# Changes to an antibody Fv against a Clostridiaceae MerR family regulator

The target was a MerR family transcriptional regulator from Clostridiaceae, possibly just one domain of it: MKNLYSIGEVSKIKKVTVKALRYYHKVGILIPKYIDDNTGYRYYSIDQFIHIDVIKGCRALGTSIAELQGIFKDCETEKLLKFLHIKKITS

The starting Fv, with VH and VL each numbered sequentially: VH: QVQLVQSGAELKKPGASVKLSCKASGYTSETDIFSWVKQATGQGLEWIGEIIGALNLAYYNEKFKGRATLTADKSTSTAYMELRSLRSEDSAVYFCARGIPDDDDDIWGTGTTVTVSS VL: DIQMTQSPSSLSASVGDRVTITCKASDHIQNELAWYQQKPGQAPRLLISGASTLATGVPSRFSGSGTGKDYTLTISSLQPEDFATYYCQQEFSTEYTFGGGTKVEIK

In silico complex, binder last:
Amino acid sequence: MKNLYSIGEVSKIKKVTVKALRYYHKVGILIPKYIDDNTGYRYYSIDQFIHIDVIKGCRALGTSIAELQGIFKDCETEKLLKFLHIKKITS
Amino acid sequence: QVQLVQSGAELKKPGASVKLSCKASGYTSETDIFSWVKQATGQGLEWIGEIIGALNLAYYNEKFKGRATLTADKSTSTAYMELRSLRSEDSAVYFCARGIPDDDDDIWGTGTTVTVSS
Amino acid sequence: DIQMTQSPSSLSASVGDRVTITCKASDHIQNELAWYQQKPGQAPRLLISGASTLATGVPSRFSGSGTGKDYTLTISSLQPEDFATYYCQQEFSTEYTFGGGTKVEIK
Repeated sequence: MKNLYSIGEVSKIKKVTVKALRYYHKVGILIPKYIDDNTGYRYYSIDQFIHIDVIKGCRALGTSIAELQGIFKDCETEKLLKFLHIKKITS
Repeated sequence: QVQLVQSGAELKKPGASVKLSCKASGYTSETDIFSWVKQATGQGLEWIGEIIGALNLAYYNEKFKGRATLTADKSTSTAYMELRSLRSEDSAVYFCARGIPDDDDDIWGTGTTVTVSS
Repeated sequence: DIQMTQSPSSLSASVGDRVTITCKASDHIQNELAWYQQKPGQAPRLLISGASTLATGVPSRFSGSGTGKDYTLTISSLQPEDFATYYCQQEFSTEYTFGGGTKVEIK
């Protein structure tokens, strides 16, 4: 069973705004691991912290939201890290 | 240095429509979120909706969802709010605000006054 | 939709006073709450996001706290420029509702 982190906890740990996390959910590039059916509260797993790092890195290098939507549709963590490395080189 | 320039004051009759604009001067980001907020004279703030400009994806306060339409023109960095079937209760100042999701700041326009009278 | 009940609706205070304004949500909002300041004839100004995060350029005398349904804005030492109306806003649901506002006046 993986540890779950609230949107506020992720915001503090990853230094990303709650507004940004909510935006990533709305546009489909980071979907909370668990959404409580009763409260609607968003929770993230530790493995999603790498996804946040990729998003932040790619956006700092000018990657479009459309590109990010494509990347996170079908990719696992190792593939995401590889993509970030390639994007850094070509930017 | 980004500034929001809102369209000028509007005087309308009941039943008419109005389309307000909000232009971001300077550079824009594809992650811009434009929000619209109503404030009638002597009243509080009321959220109308927001639009994610890059996706032309809008969210609405249910109260306005039959009458308001939010759109954005990425090429001109301009957000629009159209409000139809105007009533006297729609007389208000309408603010637009621009936020960037990665930042805990937003930028507000100075508002557009809409007056609905017969 | 989620209703925000803000209290008090107005208060009078002196420069140097500690001021506390509360917002109660009709449902839980997971700390997705903003505080705004508005002076007459001006647009609102963001003070606090995520219940407790100060916006850029906002003086440290402003602080936010709370969890669940109950949230508080505190001004630790009221200054002349802080006389304004304050609004909370929840950003948790798909409809971002404002509180009714709190007018802070000089005594």

Every structure and outcome here came from computational prediction, and none was measured at the bench.

## VH D102G

VH D102G was predicted to weaken binding relative to the starting design. The aspartate, in CDR-H3, had formed a salt bridge with target R59. Glycine has no side chain to pair with that arginine and also makes a loop more flexible. Either effect could explain why the mutant could not be placed reliably on the target. The starting design remained the current lead.

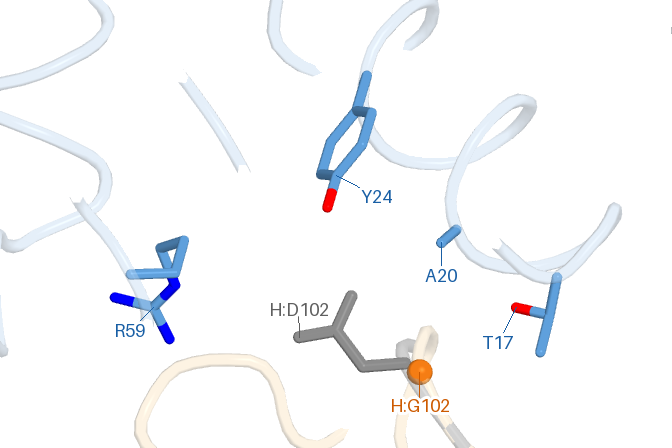
VH D102G near target T17, A20, Y24 and R59, with the old side chain in gray, the new residue in orange and the target's residues in blue. Here and below, any dashes link polar atoms that lie close in one sampled model; the text goes by what most predictions agree on, which may be fewer bonds.

## VH I52Y + L55F + I100V

This mutant scored above the starting design. In CDR-H2, I52 had packed only against target Y23, whereas the tyrosine reached Y23, K26 and V27 along the same helix. VH L55 had touched only target V27, and the phenylalanine added I65 and Q69. The larger rings probably covered this partly nonpolar surface better than the aliphatic side chains had.

In CDR-H3, I100 had merely grazed target K19, but the backbones of V100 and nearby D103 now hydrogen-bonded to it. VH T31 lost its hydrogen bond to target R59. The gain could not be assigned to any one change, and all three were carried forward as the current lead.

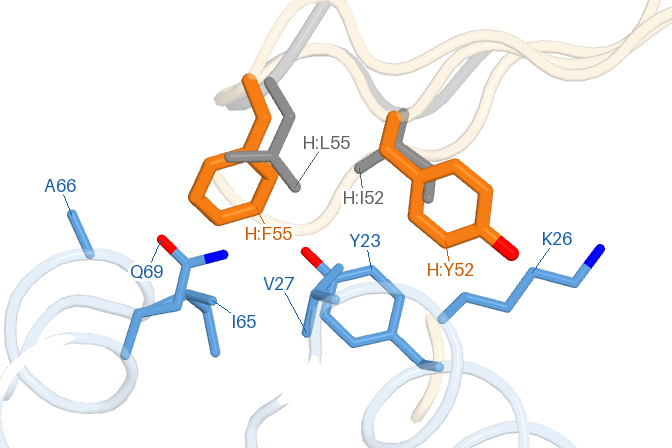
VH I52Y and L55F with target Y23, K26, V27, I65, A66 and Q69.

## VH F55Y + P101D + VL I29V

This combination scored far below the current lead and was dropped. No dependable pose emerged, so only the old contacts offered clues. VH P101 had packed against target A20 and Y23 while its backbone hydrogen-bonded to T17 and A20. Aspartate would put a charge in that snug spot and remove proline's restraint on CDR-H3.

At VH 55, tyrosine would add a hydroxyl to a ring that lay against target V27, I65 and Q69. VL I29, in CDR-L1, had only brushed target Y41. The proline was a plausible suspect, though its effect was not isolated.

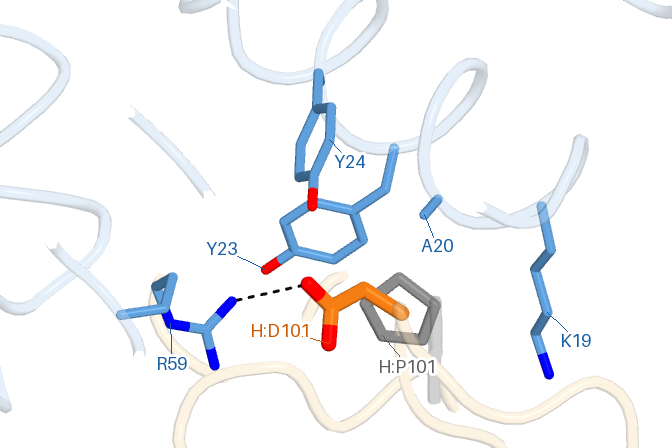
VH P101D among target K19, A20, Y23, Y24 and R59.

## VH P101V + VL E32K

Predicted binding weakened sharply with this pair, and the current lead was kept. The mutant had no reliable placement on the target. Valine is nonpolar like proline, but it would not constrain the backbone that met target T17 and A20 in the same way.

VL E32, in CDR-L1, had packed against target V18 and formed salt bridges with both R22 and R42. Lysine would replace those attractions with likely repulsion. Either change, or both, could have caused the drop.

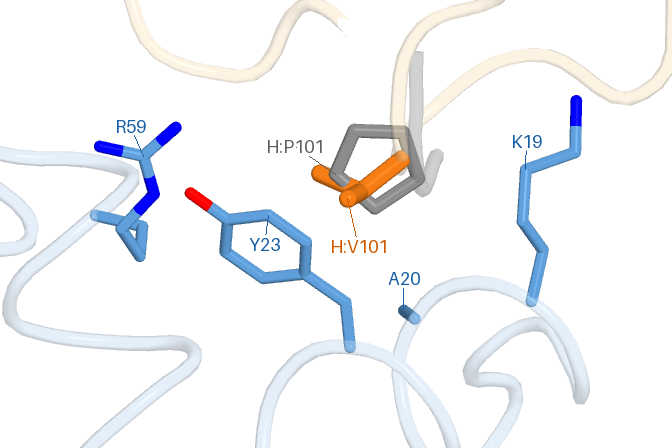
VH P101V beside target K19, A20, Y23 and R59.

## VL Y96R

VL Y96R scored level with the current lead and was not kept. The CDR-L3 tyrosine had hydrogen-bonded to target K26, while the arginine sat close to the like-charged target R22. VL T94 picked up a hydrogen bond to K26, and VH E50 lost its salt bridge to that lysine. The contacts suggested a cost that never appeared, perhaps because K26 could switch partners.

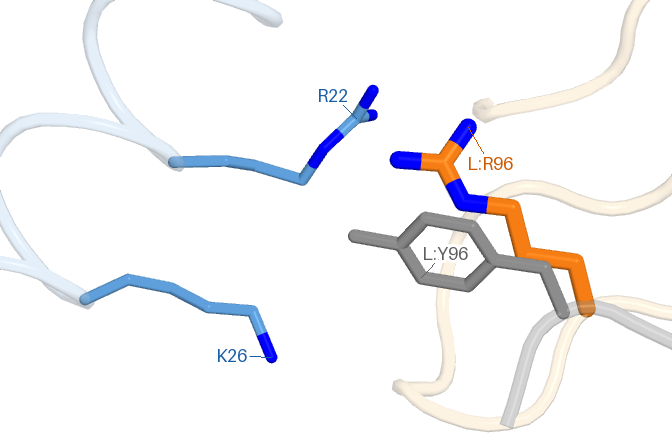
VL Y96R next to target R22 and K26.

## VH D104F

Changing VH D104 to phenylalanine was predicted to weaken binding, so the aspartate stayed. It had made only glancing contact with target T17 and K19. The new ring packed against T17, but the backbone hydrogen bonds from VH V100 and D103 to target K19 disappeared. A bulky, neutral residue may have shifted CDR-H3 or made it less attractive to that lysine, outweighing the added packing.

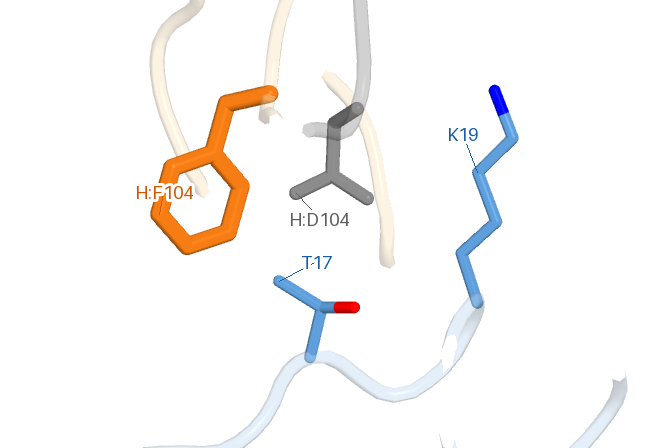
VH D104F near target T17 and K19.

## VH T31Q + Y52D + VL I29W

The current lead scored far above this mutant, which was discarded. Its position on the target was too uncertain to read new contacts. VH T31, in CDR-H1, had fitted against target Y23 and I65, where a longer glutamine might be crowded. VH Y52D exchanged the ring covering target Y23, K26 and V27 for a short, charged group, probably a poor match despite the nearby lysine. VL I29W added considerable bulk at a position that had scarcely reached target Y41. Their separate contributions remained unknown.

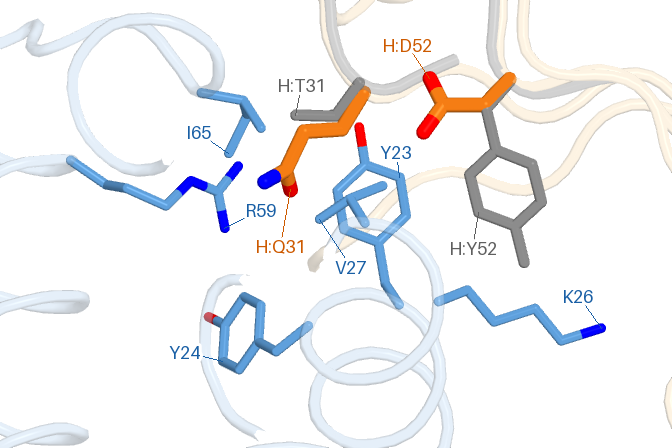
VH T31Q and Y52D, laid onto the earlier design's pose, with target Y23, Y24, K26, V27, R59 and I65.

## VH E30D

VH E30D was predicted to strengthen binding and became the current lead. In the previous lead, this CDR-H1 glutamate had only skimmed target Y23 and S64. The aspartate formed a salt bridge with target R59, hydrogen-bonded to the backbone of I65 and packed against that residue. Since the charge was unchanged, the likely explanation was geometry: a side chain one methylene shorter placed its carboxylate where it could serve both partners.

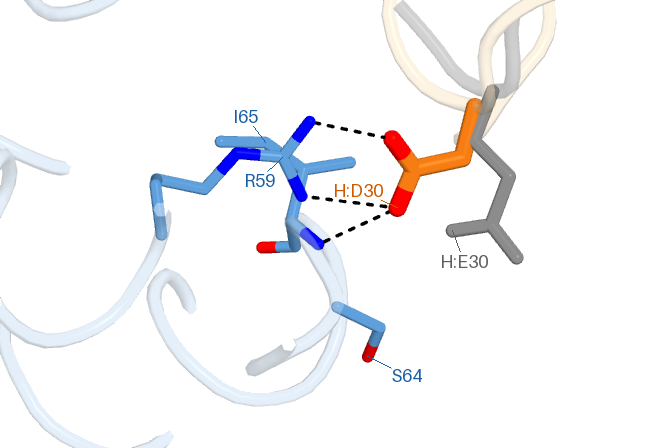
VH E30D with target R59, S64 and I65.

## VH G53R + VL S93T

Together, these changes scored above the current lead, and both were carried forward. Neither VH 53 in CDR-H2 nor VL 93 in CDR-L3 touched the target consistently, before or after. Elsewhere, VH Y52 gained a hydrogen bond to target K26, and VH P101 added packing against K19. A subtle adjustment of the loops was possible, but the contacts did not reveal how the gain arose or which change produced it.

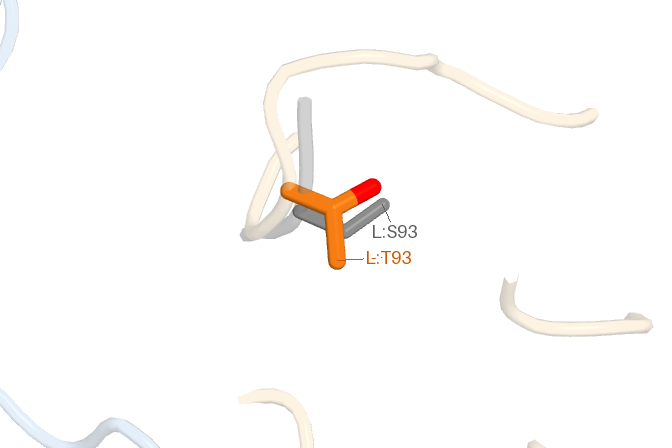
VL S93T, with no target residue close enough to be drawn.

## VL Q30F

Predicted binding was essentially unchanged by VL Q30F, and the glutamine was retained. In CDR-L1, it had packed against target I7 and Y41, with hydrogen bonds from its backbone to Y41 and from its side chain to the R42 backbone. Phenylalanine lost those bonds and packed against T39 and Y41, while VL F92 also reached target T39.

Also lost were the salt bridge from VL E32 to target R42, the packing of VL H28 on Y41 and the backbone bond between VH P101 and A20. The new packing may have compensated for these losses.

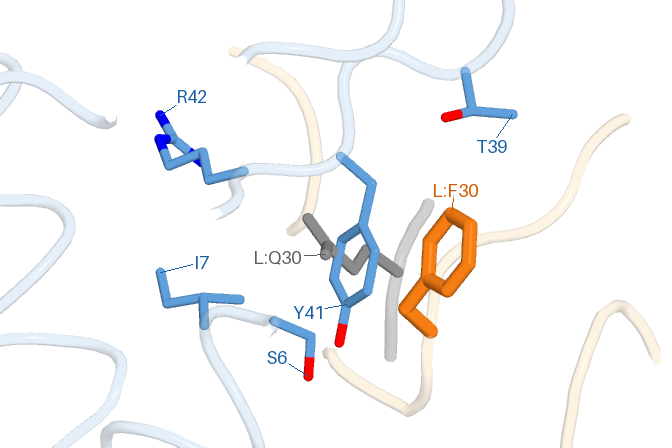
VL Q30F among target S6, I7, T39, Y41 and R42.

## VH D103N

VH D103N scored about the same as the current lead and was not adopted. By this stage the aspartate only grazed target T17 and K19. The asparagine hydrogen-bonded to K19 through its backbone, while VH P101 stopped packing against that lysine. The negative charge at this CDR-H3 position appeared dispensable.

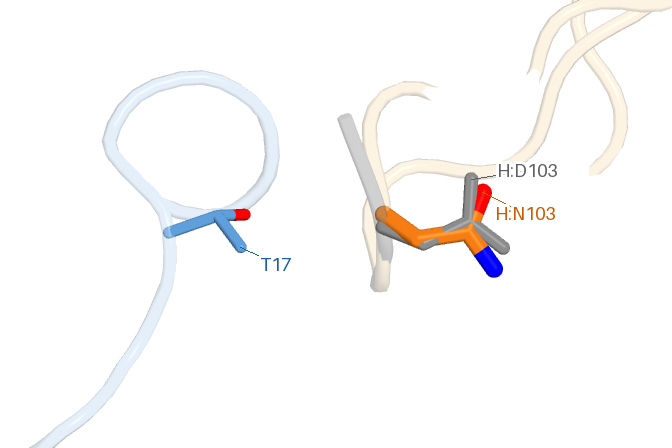
VH D103N near target T17.

## VH D30E

Restoring glutamate at VH 30 was predicted to weaken binding, so aspartate remained in the current lead. The glutamate kept the packing and backbone hydrogen bond at target I65 and also touched S64, but it lost the salt bridge to R59. VH D102 took over that pairing, while VH F55 lost contact with target Y23 and VH P101 with K19. Having now been compared in both directions, the shorter acid seemed the better fit.

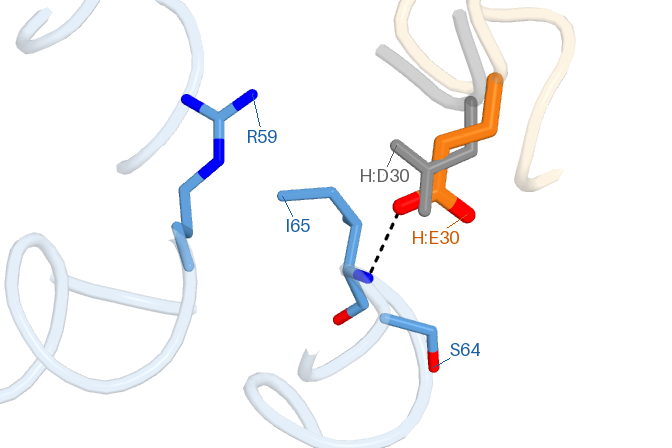
VH D30E beside target R59, S64 and I65.

## VH F55Y + V100I + VL E32K

A large loss of predicted binding followed these changes, and none was kept. No trustworthy pose was obtained. VH F55 had by now been packing against target Y23, V27, I65, A66 and Q69, where an added hydroxyl might be hard to accommodate. VH V100I restored the starting residue at a position whose backbone bonded to target K19. VL E32K again reversed the charge facing target R22 and R42.

Both VH F55Y and VL E32K had now appeared in two mutants that scored far below their leads. That cast suspicion on each, although neither was tested alone.

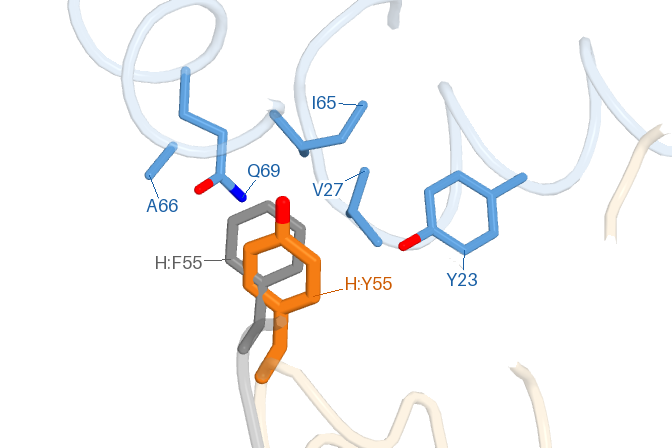
VH F55Y with target Y23, V27, I65, A66 and Q69.

## VH D30G + F55M

This pair fell far below the current lead and was set aside. Glycine at VH 30 gave up the salt bridge to target R59 and both interactions with I65, leaving a faint touch on Y23. Methionine at VH 55 kept target V27 and Q69 but lost Y23, I65 and A66. VH P101 also lost its packing on target K19. Both changes withdrew contacts from I65, so they may have compounded each other.

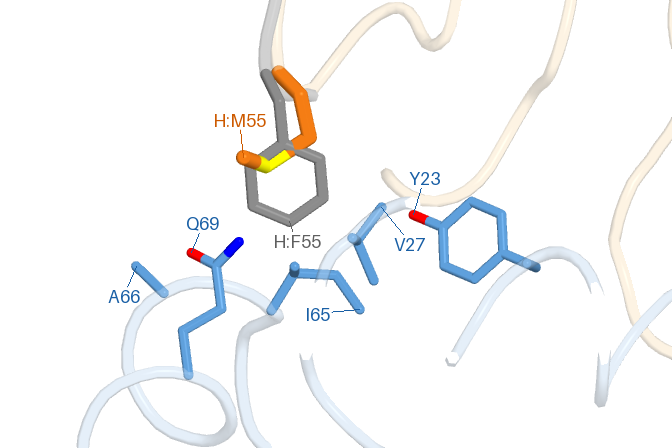
VH F55M against target Y23, V27, I65, A66 and Q69.

## VL E91K

VL E91K neither strengthened nor weakened predicted binding appreciably, and the current lead stood. The CDR-L3 glutamate had formed a salt bridge with target R22. After the charge reversal, the backbones of VL K91 and F92 hydrogen-bonded to that arginine instead. VL Q30 lost its packing on target I7 and its bond to the R42 backbone, and VH P101 lost contact with K19. The new backbone bonds may have made up the difference, suggesting that this salt bridge was replaceable.

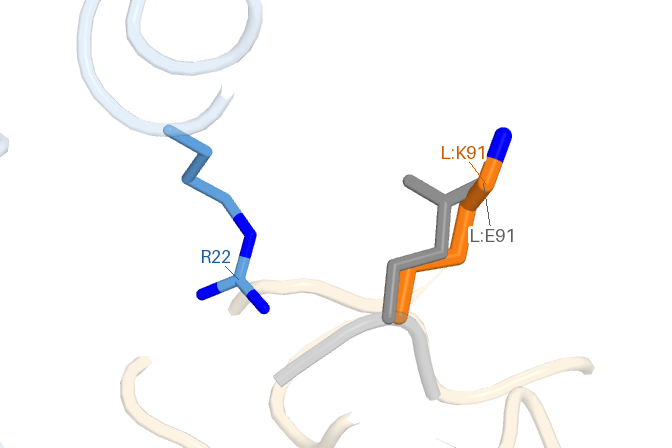
VL E91K next to target R22.

## VH Y52F + F55L + D102T

This mutant scored below the current lead and was not carried forward. VH F52 still packed against target Y23, K26 and V27 but lacked the hydroxyl to hydrogen-bond with K26. VH L55 kept target V27, I65 and Q69 while losing Y23 and A66, and VH Y59 no longer packed against K26.

VH D102 had only lightly touched target T17 and A20 in this lead, and threonine just brushed T17. The visible losses therefore pointed toward CDR-H2, though an effect of removing the charge could not be excluded.

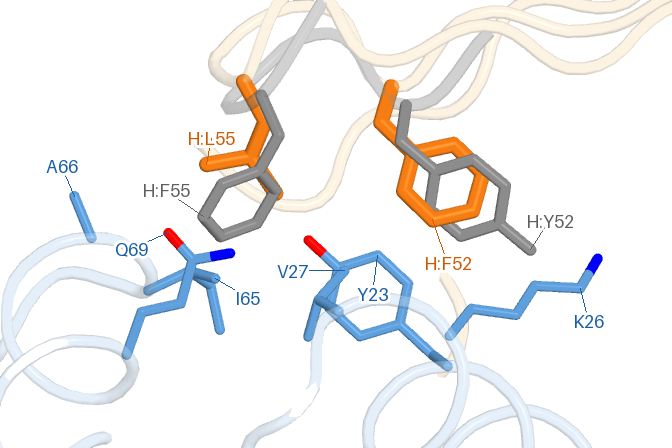
VH Y52F and F55L with target Y23, K26, V27, I65, A66 and Q69.

## The best design

The best design carried VH E30D + I52Y + G53R + L55F + I100V + VL S93T. It scored far above the starting Fv, and its interface was predicted with confidence.

Its sequence: VH: QVQLVQSGAELKKPGASVKLSCKASGYTSDTDIFSWVKQATGQGLEWIGEIYRAFNLAYYNEKFKGRATLTADKSTSTAYMELRSLRSEDSAVYFCARGVPDDDDDIWGTGTTVTVSS VL: DIQMTQSPSSLSASVGDRVTITCKASDHIQNELAWYQQKPGQAPRLLISGASTLATGVPSRFSGSGTGKDYTLTISSLQPEDFATYYCQQEFTTEYTFGGGTKVEIK

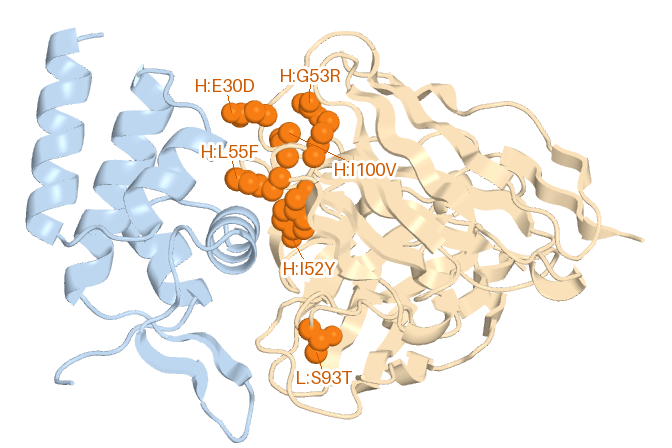
The whole final complex, with the target in pale blue, the binder in pale orange and the side chains that differ from the start as orange spheres.

## What this target wanted from a binder

The predictions favored aromatic coverage of the helical surface around target Y23, V27 and I65, supplied by tyrosine at VH 52 and phenylalanine at VH 55. Every mutant that replaced either scored lower, though always with other changes present. The clearest single preference was at VH 30, where aspartate engaged target R59 and I65 together and outscored glutamate.

In CDR-H3, the favored arrangement had V100 and P101 presenting their backbone to target T17, K19 and A20. Glycine at VH 102 and phenylalanine at VH 104 were each disfavored alone. On VL, E32 paired with target R22 and R42, while H28, Q30 and F92 gathered around target Y41. Replacing VH P101 or reversing the charge of VL E32 looked risky, on the evidence of combined changes.

Charge matching alone was an incomplete guide on this basic surface. VL E91K, VL Y96R and VH D103N made little predicted difference, nor did VL Q30F. Overall, the predictions favored well-fitted rings, a short acid beside target R59 and an undisturbed CDR-H3 backbone.